The target was the DUF4258 domain-containing protein from Sulfurovum sp.

Target sequence: MKFRLSSHAKDVMENRKIKENWVYEILSNPSTTLDIQENEKHLYGIINEYDNRCLKVVINPLKNLVITVYFDRKMKKKGCK

Starting antibody Fv, with heavy (H:) and light (L:) chains each numbered sequentially: VH: EVQLVESGAEVKKPGSSVKVSCKASGGKFSDYGITWVRQAPGQGLEWVGGFIPGFDNPNYAQKFQGRVTITADESTSTAYMELTSLTSEDTAVYYCARTDGDRIGVFYPWGQGTLVTVSS VL: DIQLTQSPSSLSASVGDRVTITCQASQDILYYLNWYQQKPGKAPNLLIYDDDELFTGVPSRFRGSGSGTDFTFTISSLQPEDIATYYCQQSFFYPFTFGQGTRLEIK

Predicted starting complex, target first:
């Protein structure tokens, strides 16, 4: 299953220095998933190579599309769970 | 930096429709969403609906499903909210607000509000 | 839908007082709770987002805390310009909902 990156997600990843392989790792093996609605899920995962920060990936699973990504400081405090 | 300017006040009869516009300036319009929140006189805030970048369809509060249509025109950086089958209970100030692509559901800035009065 | 219940519905306090407003969610919303200030005849203004993050340009006397279902908004030293209605709002799940508001007046 291949997810595409939206143009917004690509811009954000460039500006925030978020690597594509981090995003695809979380897509494959998230530590936490929140099912918001049919076209919206929030996936979280720990990025070990970047100070164990918690990366949030927002997807539209009906389109296999990554909407946005950012580090979630509050979720890091909860162990990315 | 981002500013939102709404269309002027409207007086409508029961059973009619209203379409409120929200023109955005500043920032890249495609990078954020526009949401709509209303406030009846002397009452609190009620989310109507809105959309974020990357989604095909806006989300609507169930209360308005079937009567509200939210659209956007990227070429003019303008969002619209149309509400049909108006009753006096729809009398309110209708605000548009920006929702950040990263902080979905956090609203800033807000338009100045559009008073819609429904009376016979 | 997620209900938010603010307490109190209204209060009066003197300049310099510490003011506390609570917001209770009907379910766990993690930290997805925001606070707005609305002055008469004006649009709401964002003060605090994601529980305790102070929005840019907002005075440091405003503070948020809490998590889960119980959230607190505090003004450490009330100023005359803080007369307003304050709303909590959750951004965890659709539809986004607001508390009923807390009207703050100066004695």
């Amino acid at each position: 299953m291949k997810f595409r990156l939206s143009s917004h997600a690509k811009d954000v990843m460039e500006n925030r220095k978020i690597k594509e392989n981090w995003v695809y790792e979380i897509l494959s093996n998230p530590s936490t998933t929140l099912d918001i609605q049919e076209n919206e899920k929030h996936l979280y995962g720990i990025i070990n190579e970047y100070d164990n920060r918690c990366l949030k990936v927002v997807i539209n699973p009906l389109k296999n599309l990554v909407i946005t990504v950012y580090f979630d400081r509050k979720m890091k405090k909860k162990g990315c769970k | 930096e981002v500013q939102l300017v709404e269309s002027g006040a409207e007086v409508k009869k029961p059973g009619s429709s209203v379409k409120v516009s929200c023109k955005a300036s500043g920032g890249k319009f495609s990078d954020y969403g526009i949401t709509w929140v209303r406030q009846a006189p002397g009452q609190g805030l009620e989310w109507v609906g809105g959309f974020i970048p990357g989604f095909d369809n806006p989300n609507y509060a169930q209360k308005f499903q079937g009567r509200v249509t939210i659209t956007a025109d990227e070429s003019t950086s303008t969002a619209y909210m149309e509400l049909t089958s108006l009753t006096s209970e729809d009398t309110a100030v209708y605000y548009c607000a920006r929702t950040d692509g990263d902080r979905i559901g956090v609203f800033y800035p807000w338009g100045q509000g559009t008073l819609v009065t429904v009376s016979s | 839908d997620i209900q938010l219940t603010q307490s109190p519905s209204s209060l009066s306090a003197s300049v310099g007082d510490r003011v506390t407003i609570t917001c209770q969610a009907s379910q766990d919303i993690l930290y997805y709770l925001n606070w707005y200030q609305q002055k008469p005849g004006k649009a709401p203004n964002l003060l605090i987002y994601d529980d305790d993050e102070l929005f840019t340009g907002v005075p440091s006397r405003f503070r948020g805390s809490g998590s889960g279902t119980d959230f607190t908004f505090t003004i450490s030293s009330l100023q005359p310009e803080d007369i307003a209605t304050y709303y909590c709002q959750q951004s965890f799940f659709y539809p986004f909902t607001f508390g009923q508001g807390t009207r703050l007046e100066i004695k």

All the structures and binding effects I describe came from computational prediction, not from experiments at the bench.

We began with Y to M at position L:31 and Y to F at position L:94, and predicted binding deteriorated sharply from the starting design, our template. L:Y31 had hydrogen-bonded to target D72 and lain against K74 and M75, while L:Y94 had contacted target I36 and Q37 and hydrogen-bonded to E40. The mutant could not be placed reliably. Both hydroxyls were gone, but we could not apportion the blame.

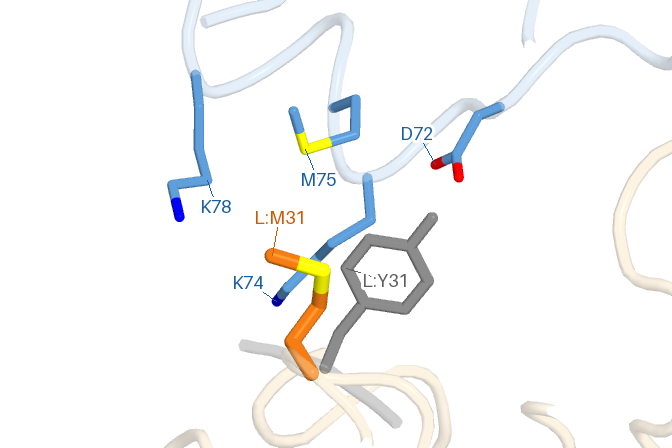
Y to M at position L:31 near target D72, K74 and M75, with the old side chain gray, the new orange and the target blue. Here and below, any dashes link polar atoms that lie close in one sampled model; a bond that most other predictions lack is treated as absent in the text.

Next came D to I at position H:56 with Y to E at position L:31, and the predicted result was a large loss. Again the binding geometry was uncertain. Isoleucine could not keep the salt bridge to target K63, and glutamate may have been repelled by target D72.

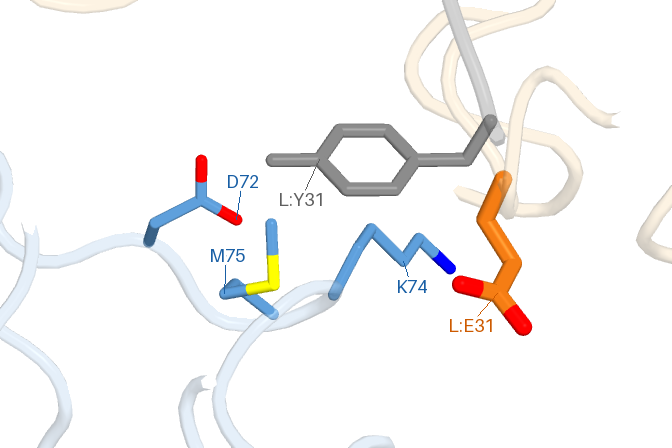
Y to E at position L:31, with target D72, K74 and M75.

I to P at position H:104 appeared to have little effect on predicted binding. The isoleucine, in the third heavy-chain loop, had only grazed target E40, H42 and V58, and proline grazed just E40. There was probably little to lose.

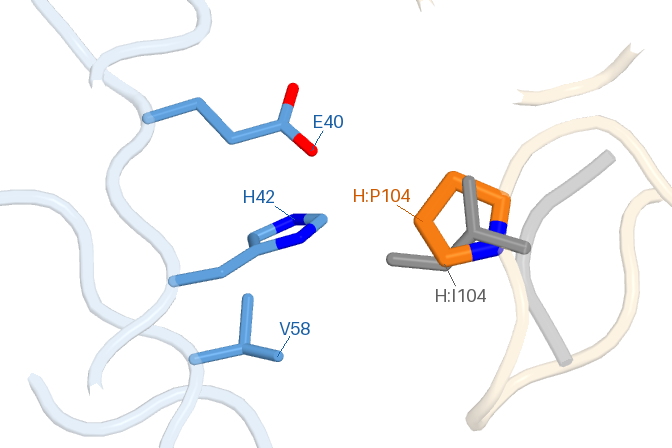
I to P at position H:104, with target E40, H42 and V58.

G to L at position H:101 greatly strengthened predicted binding. Glycine had scarcely reached the target, whereas leucine settled against its H8, I67 and T68, presumably filling empty space with nonpolar surface. Hydrogen bonds also formed from H:K28 to target S7 and from H:D31 to target H8. This mutant became the template.

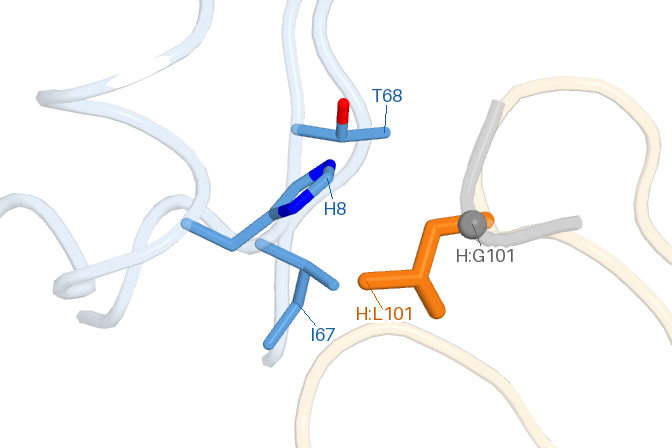
G to L at position H:101, with target H8, I67 and T68.

With F to H at position L:55, predicted binding stayed about the same. Neither side chain, in the second light-chain loop, made lasting contact with the target.

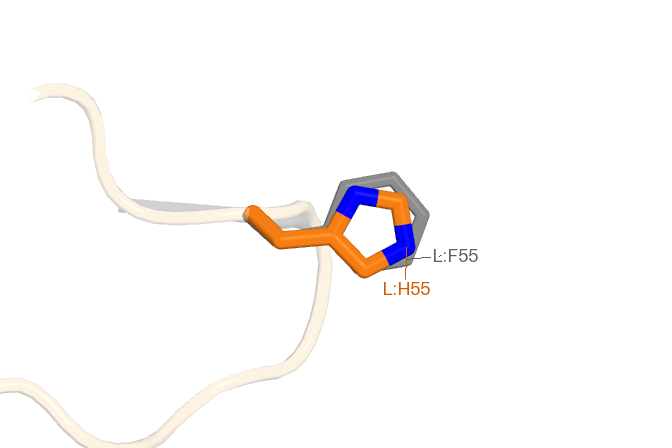
F to H at position L:55, with no target residue near enough to draw.

For I to W at position H:104, the prediction was rough parity with the template. The larger ring rested on target H42, V58 and T68, and H:D102 gained a hydrogen bond to target H8. However, H:D102 lost its salt bridge to target R16 and its backbone hydrogen bond to Y70, and H:L101 left target I67. Gains and losses may have cancelled.

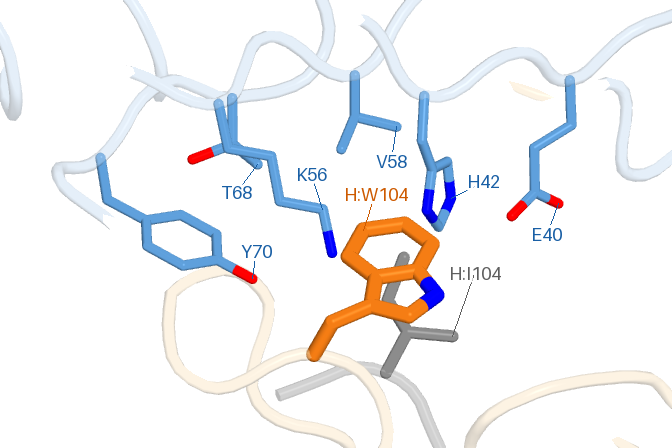
I to W at position H:104, with target H42, V58 and T68.

F to Y at position H:55 with D to I at position H:102 appeared to impair predicted binding severely. The tyrosine added a hydrogen bond to target E40 but lost contact with N60. The isoleucine stayed against target Y70 but gave up the polar links to R16 and T68. Either a poorly fitting hydroxyl or a nonpolar group among polar partners could have been responsible.

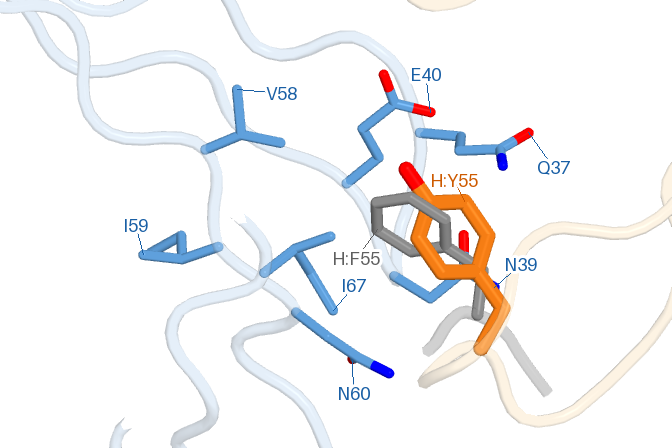
F to Y at position H:55, with target N39, E40, N60 and I67.

F to L at positions H:55 and L:92 together strengthened predicted binding, and both mutations entered the template. Of target N39, E40, N60 and I67, H:L55 kept contact with only N39. Position L:92 merely brushed target L34 and I36, before and after. The contacts did not explain this gain, and neither mutation was tested alone.

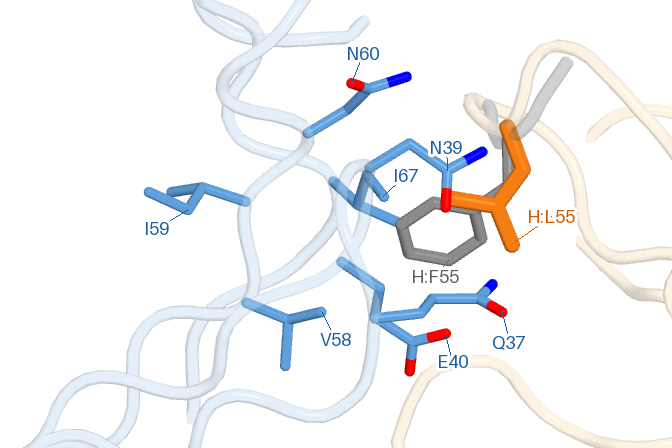
F to L at position H:55, with target N39, E40, N60 and I67.

With G to F at position H:54 and F to L at position L:93, predicted binding held roughly steady. H:F54 kept the backbone hydrogen bond to target N60 and added contacts with S6, H8, L65 and I67, while L:L93 still met target I36. More contact, you see, did not guarantee a better design.

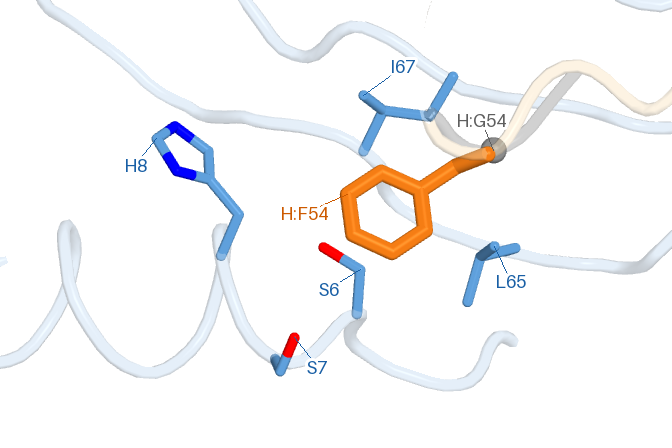
G to F at position H:54, with target S6, H8, L65 and I67.

For D to T at position H:102, the predicted result was again near parity. Threonine stayed against target Y70 without the salt bridge to R16 or the hydrogen bonds to T68 and Y70. That suggested these bonds were dispensable, at least with a small polar replacement.

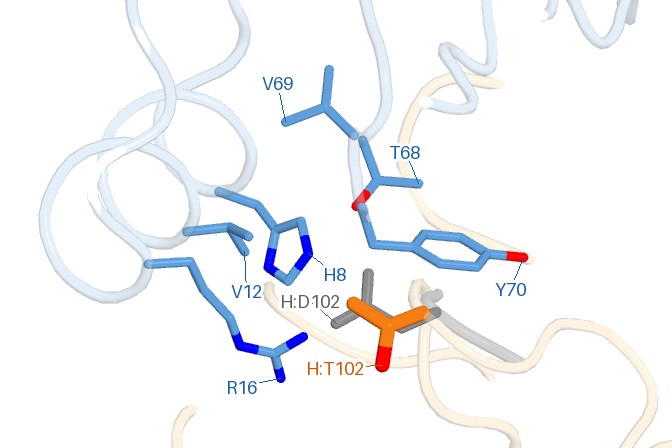
D to T at position H:102, with target R16, T68 and Y70.

L to Y at position H:101 with F to Y at position L:93 appeared to impair predicted binding. The tyrosines kept their predecessors' partners, target H8, I67 and T68 for the first and I36 for the second, though H:D31 no longer rested on target H8. Perhaps a hydroxyl was buried without a partner, but the contacts left the cause unclear.

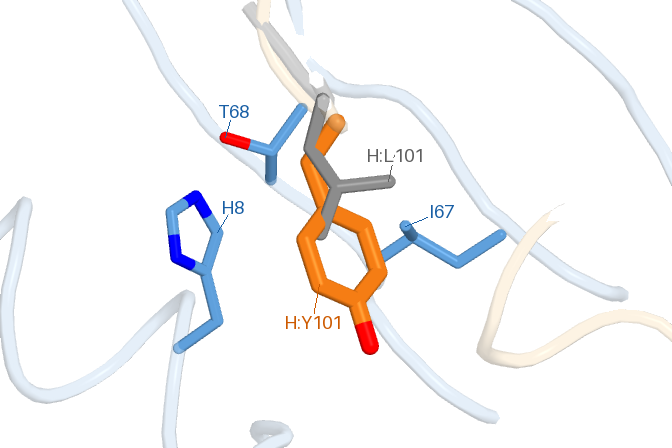
L to Y at position H:101, with target H8, I67 and T68.

D to N at position H:102 with I to Y at position H:104 weakened predicted binding. The neutral asparagine hydrogen-bonded to target H8 and T68 but lost R16 and Y70. The tyrosine hydrogen-bonded to target E40 and lay along H42 and V58. Since threonine had also lost the R16 bridge without penalty, that alone was an unlikely explanation.

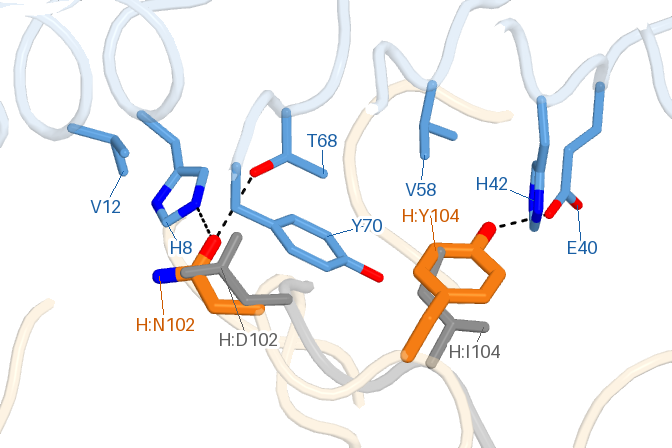
D to N at position H:102 and I to Y at position H:104, with target H8, E40, H42 and T68.

With L to I at position H:55, predicted binding remained essentially unchanged. Isoleucine reached target E40 and I67 as well as N39, but this apparently added little by itself.

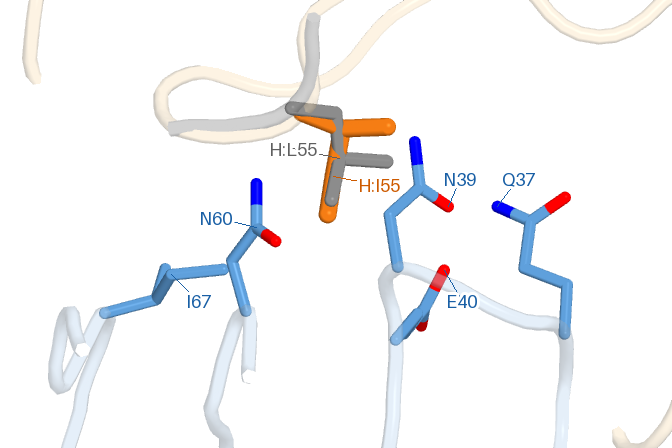
L to I at position H:55, with target N39, E40 and I67.

For L to I at position H:55 combined with I to W at position H:104, the prediction was a gain, and this became the template. H:I55 again met target N39, E40 and I67. The tryptophan covered target H42, V58, I67 and T68 and now hydrogen-bonded to E40, while H:D102 traded target R16 and Y70 for H8. Each mutation had been neutral alone, the tryptophan on an earlier template, so they may have cooperated around E40 and I67.

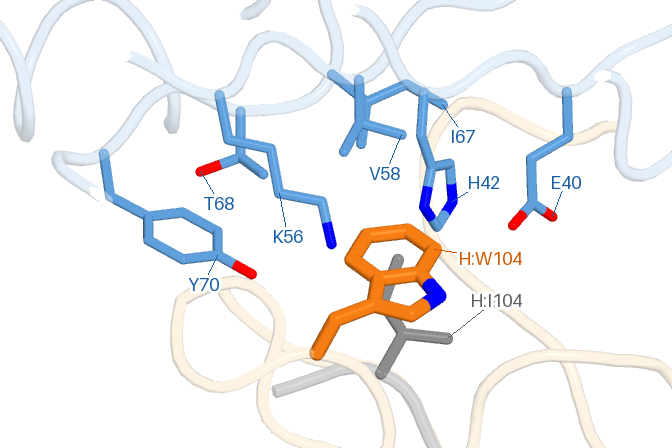
I to W at position H:104, with target E40, H42, V58, I67 and T68.

L to Y at position L:30 appeared to make little difference to predicted binding. Tyrosine kept the contacts with target M75 and K78 and added L34, suggesting room for a ring but no need for one.

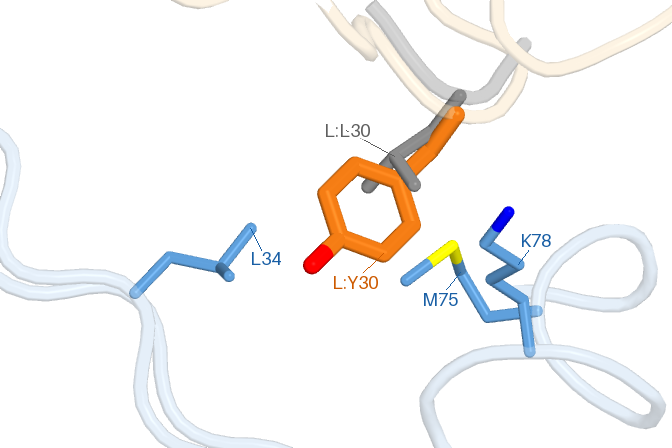
L to Y at position L:30, with target L34, M75 and K78.

D to Y at position H:102 greatly weakened predicted binding. Hydrogen bonds to target H8 and T68 gave way to packing against H8 and V12. H:K28 also lost its salt bridge to target D11, and H:D31 its hydrogen bond to target H8. The bulky ring probably disturbed the fit along this helix.

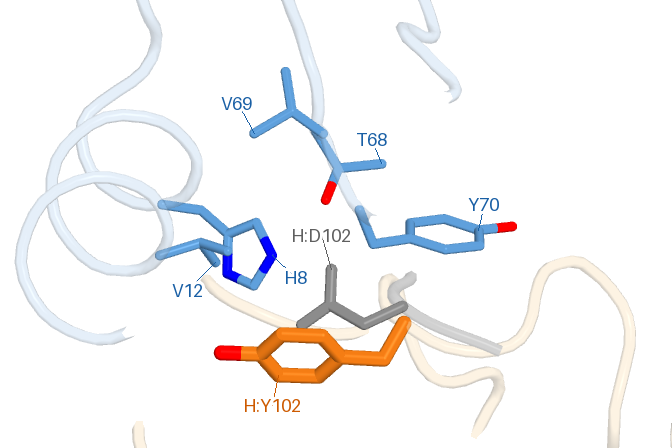
D to Y at position H:102, with target H8, V12 and T68.

With I to Y at position H:55 and L to T at position H:101, predicted binding deteriorated steeply. The tyrosine hydrogen-bonded to target E40 and the N39 backbone, but the threonine scarcely reached target H8 and lost T68. The links from H:K28 to target D11 and from H:D31 to target H8 also broke. Shrinking H:101 plausibly undid the leucine's benefit, though the tyrosine may have contributed.

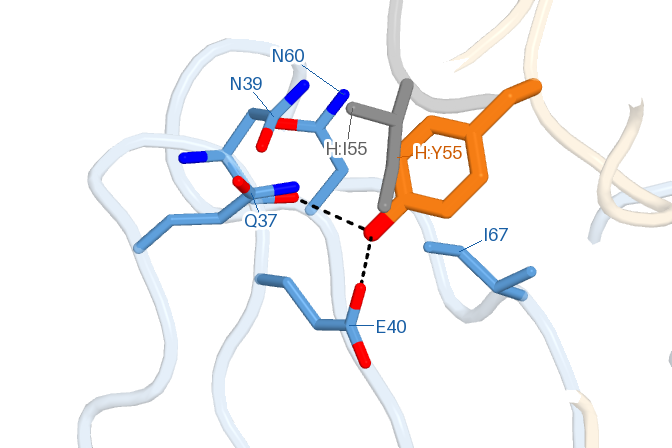
I to Y at position H:55, with target N39, E40 and I67.

The best design therefore carried H:I55, H:L101, H:W104 and L:L92. It had a confidently modelled interface and was predicted to bind far better than the start.

Final sequence: VH: EVQLVESGAEVKKPGSSVKVSCKASGGKFSDYGITWVRQAPGQGLEWVGGFIPGIDNPNYAQKFQGRVTITADESTSTAYMELTSLTSEDTAVYYCARTDLDRWGVFYPWGQGTLVTVSS VL: DIQLTQSPSSLSASVGDRVTITCQASQDILYYLNWYQQKPGKAPNLLIYDDDELFTGVPSRFRGSGSGTDFTFTISSLQPEDIATYYCQQSLFYPFTFGQGTRLEIK

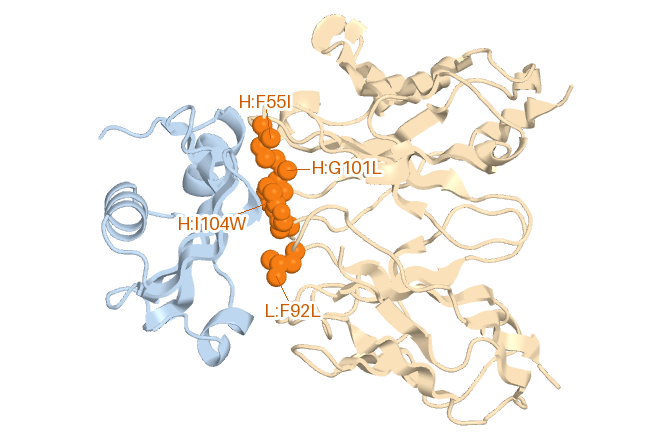
The final complex, with the target pale blue, the binder pale orange and the mutated side chains as orange spheres.

So what did this target want? Most clearly, the predictions favored leucine at H:101, against target H8 and T68. They favored isoleucine at H:55 paired with tryptophan at H:104, covering the strand surface around target E40, H42, V58 and I67. At H:102 they favored a small polar residue, with aspartate retained and threonine tolerated on an earlier template.

Around that core, the best design kept salt bridges from H:K28 to target D11, from H:D56 to target K63, and from L:D52 and L:E53 to target K74. It also kept hydrogen-bonding tyrosines at L:31, L:32 and L:94, and nonpolar contact from L:93 to target I36, although none of these was tested alone.

The predictions argued against a bulky ring at H:102 and, less directly because the mutations came in pairs, against tyrosine at H:55 or replacing L:Y31 or H:L101. Extra bulk at H:54 or L:30 brought more contact but no predicted benefit.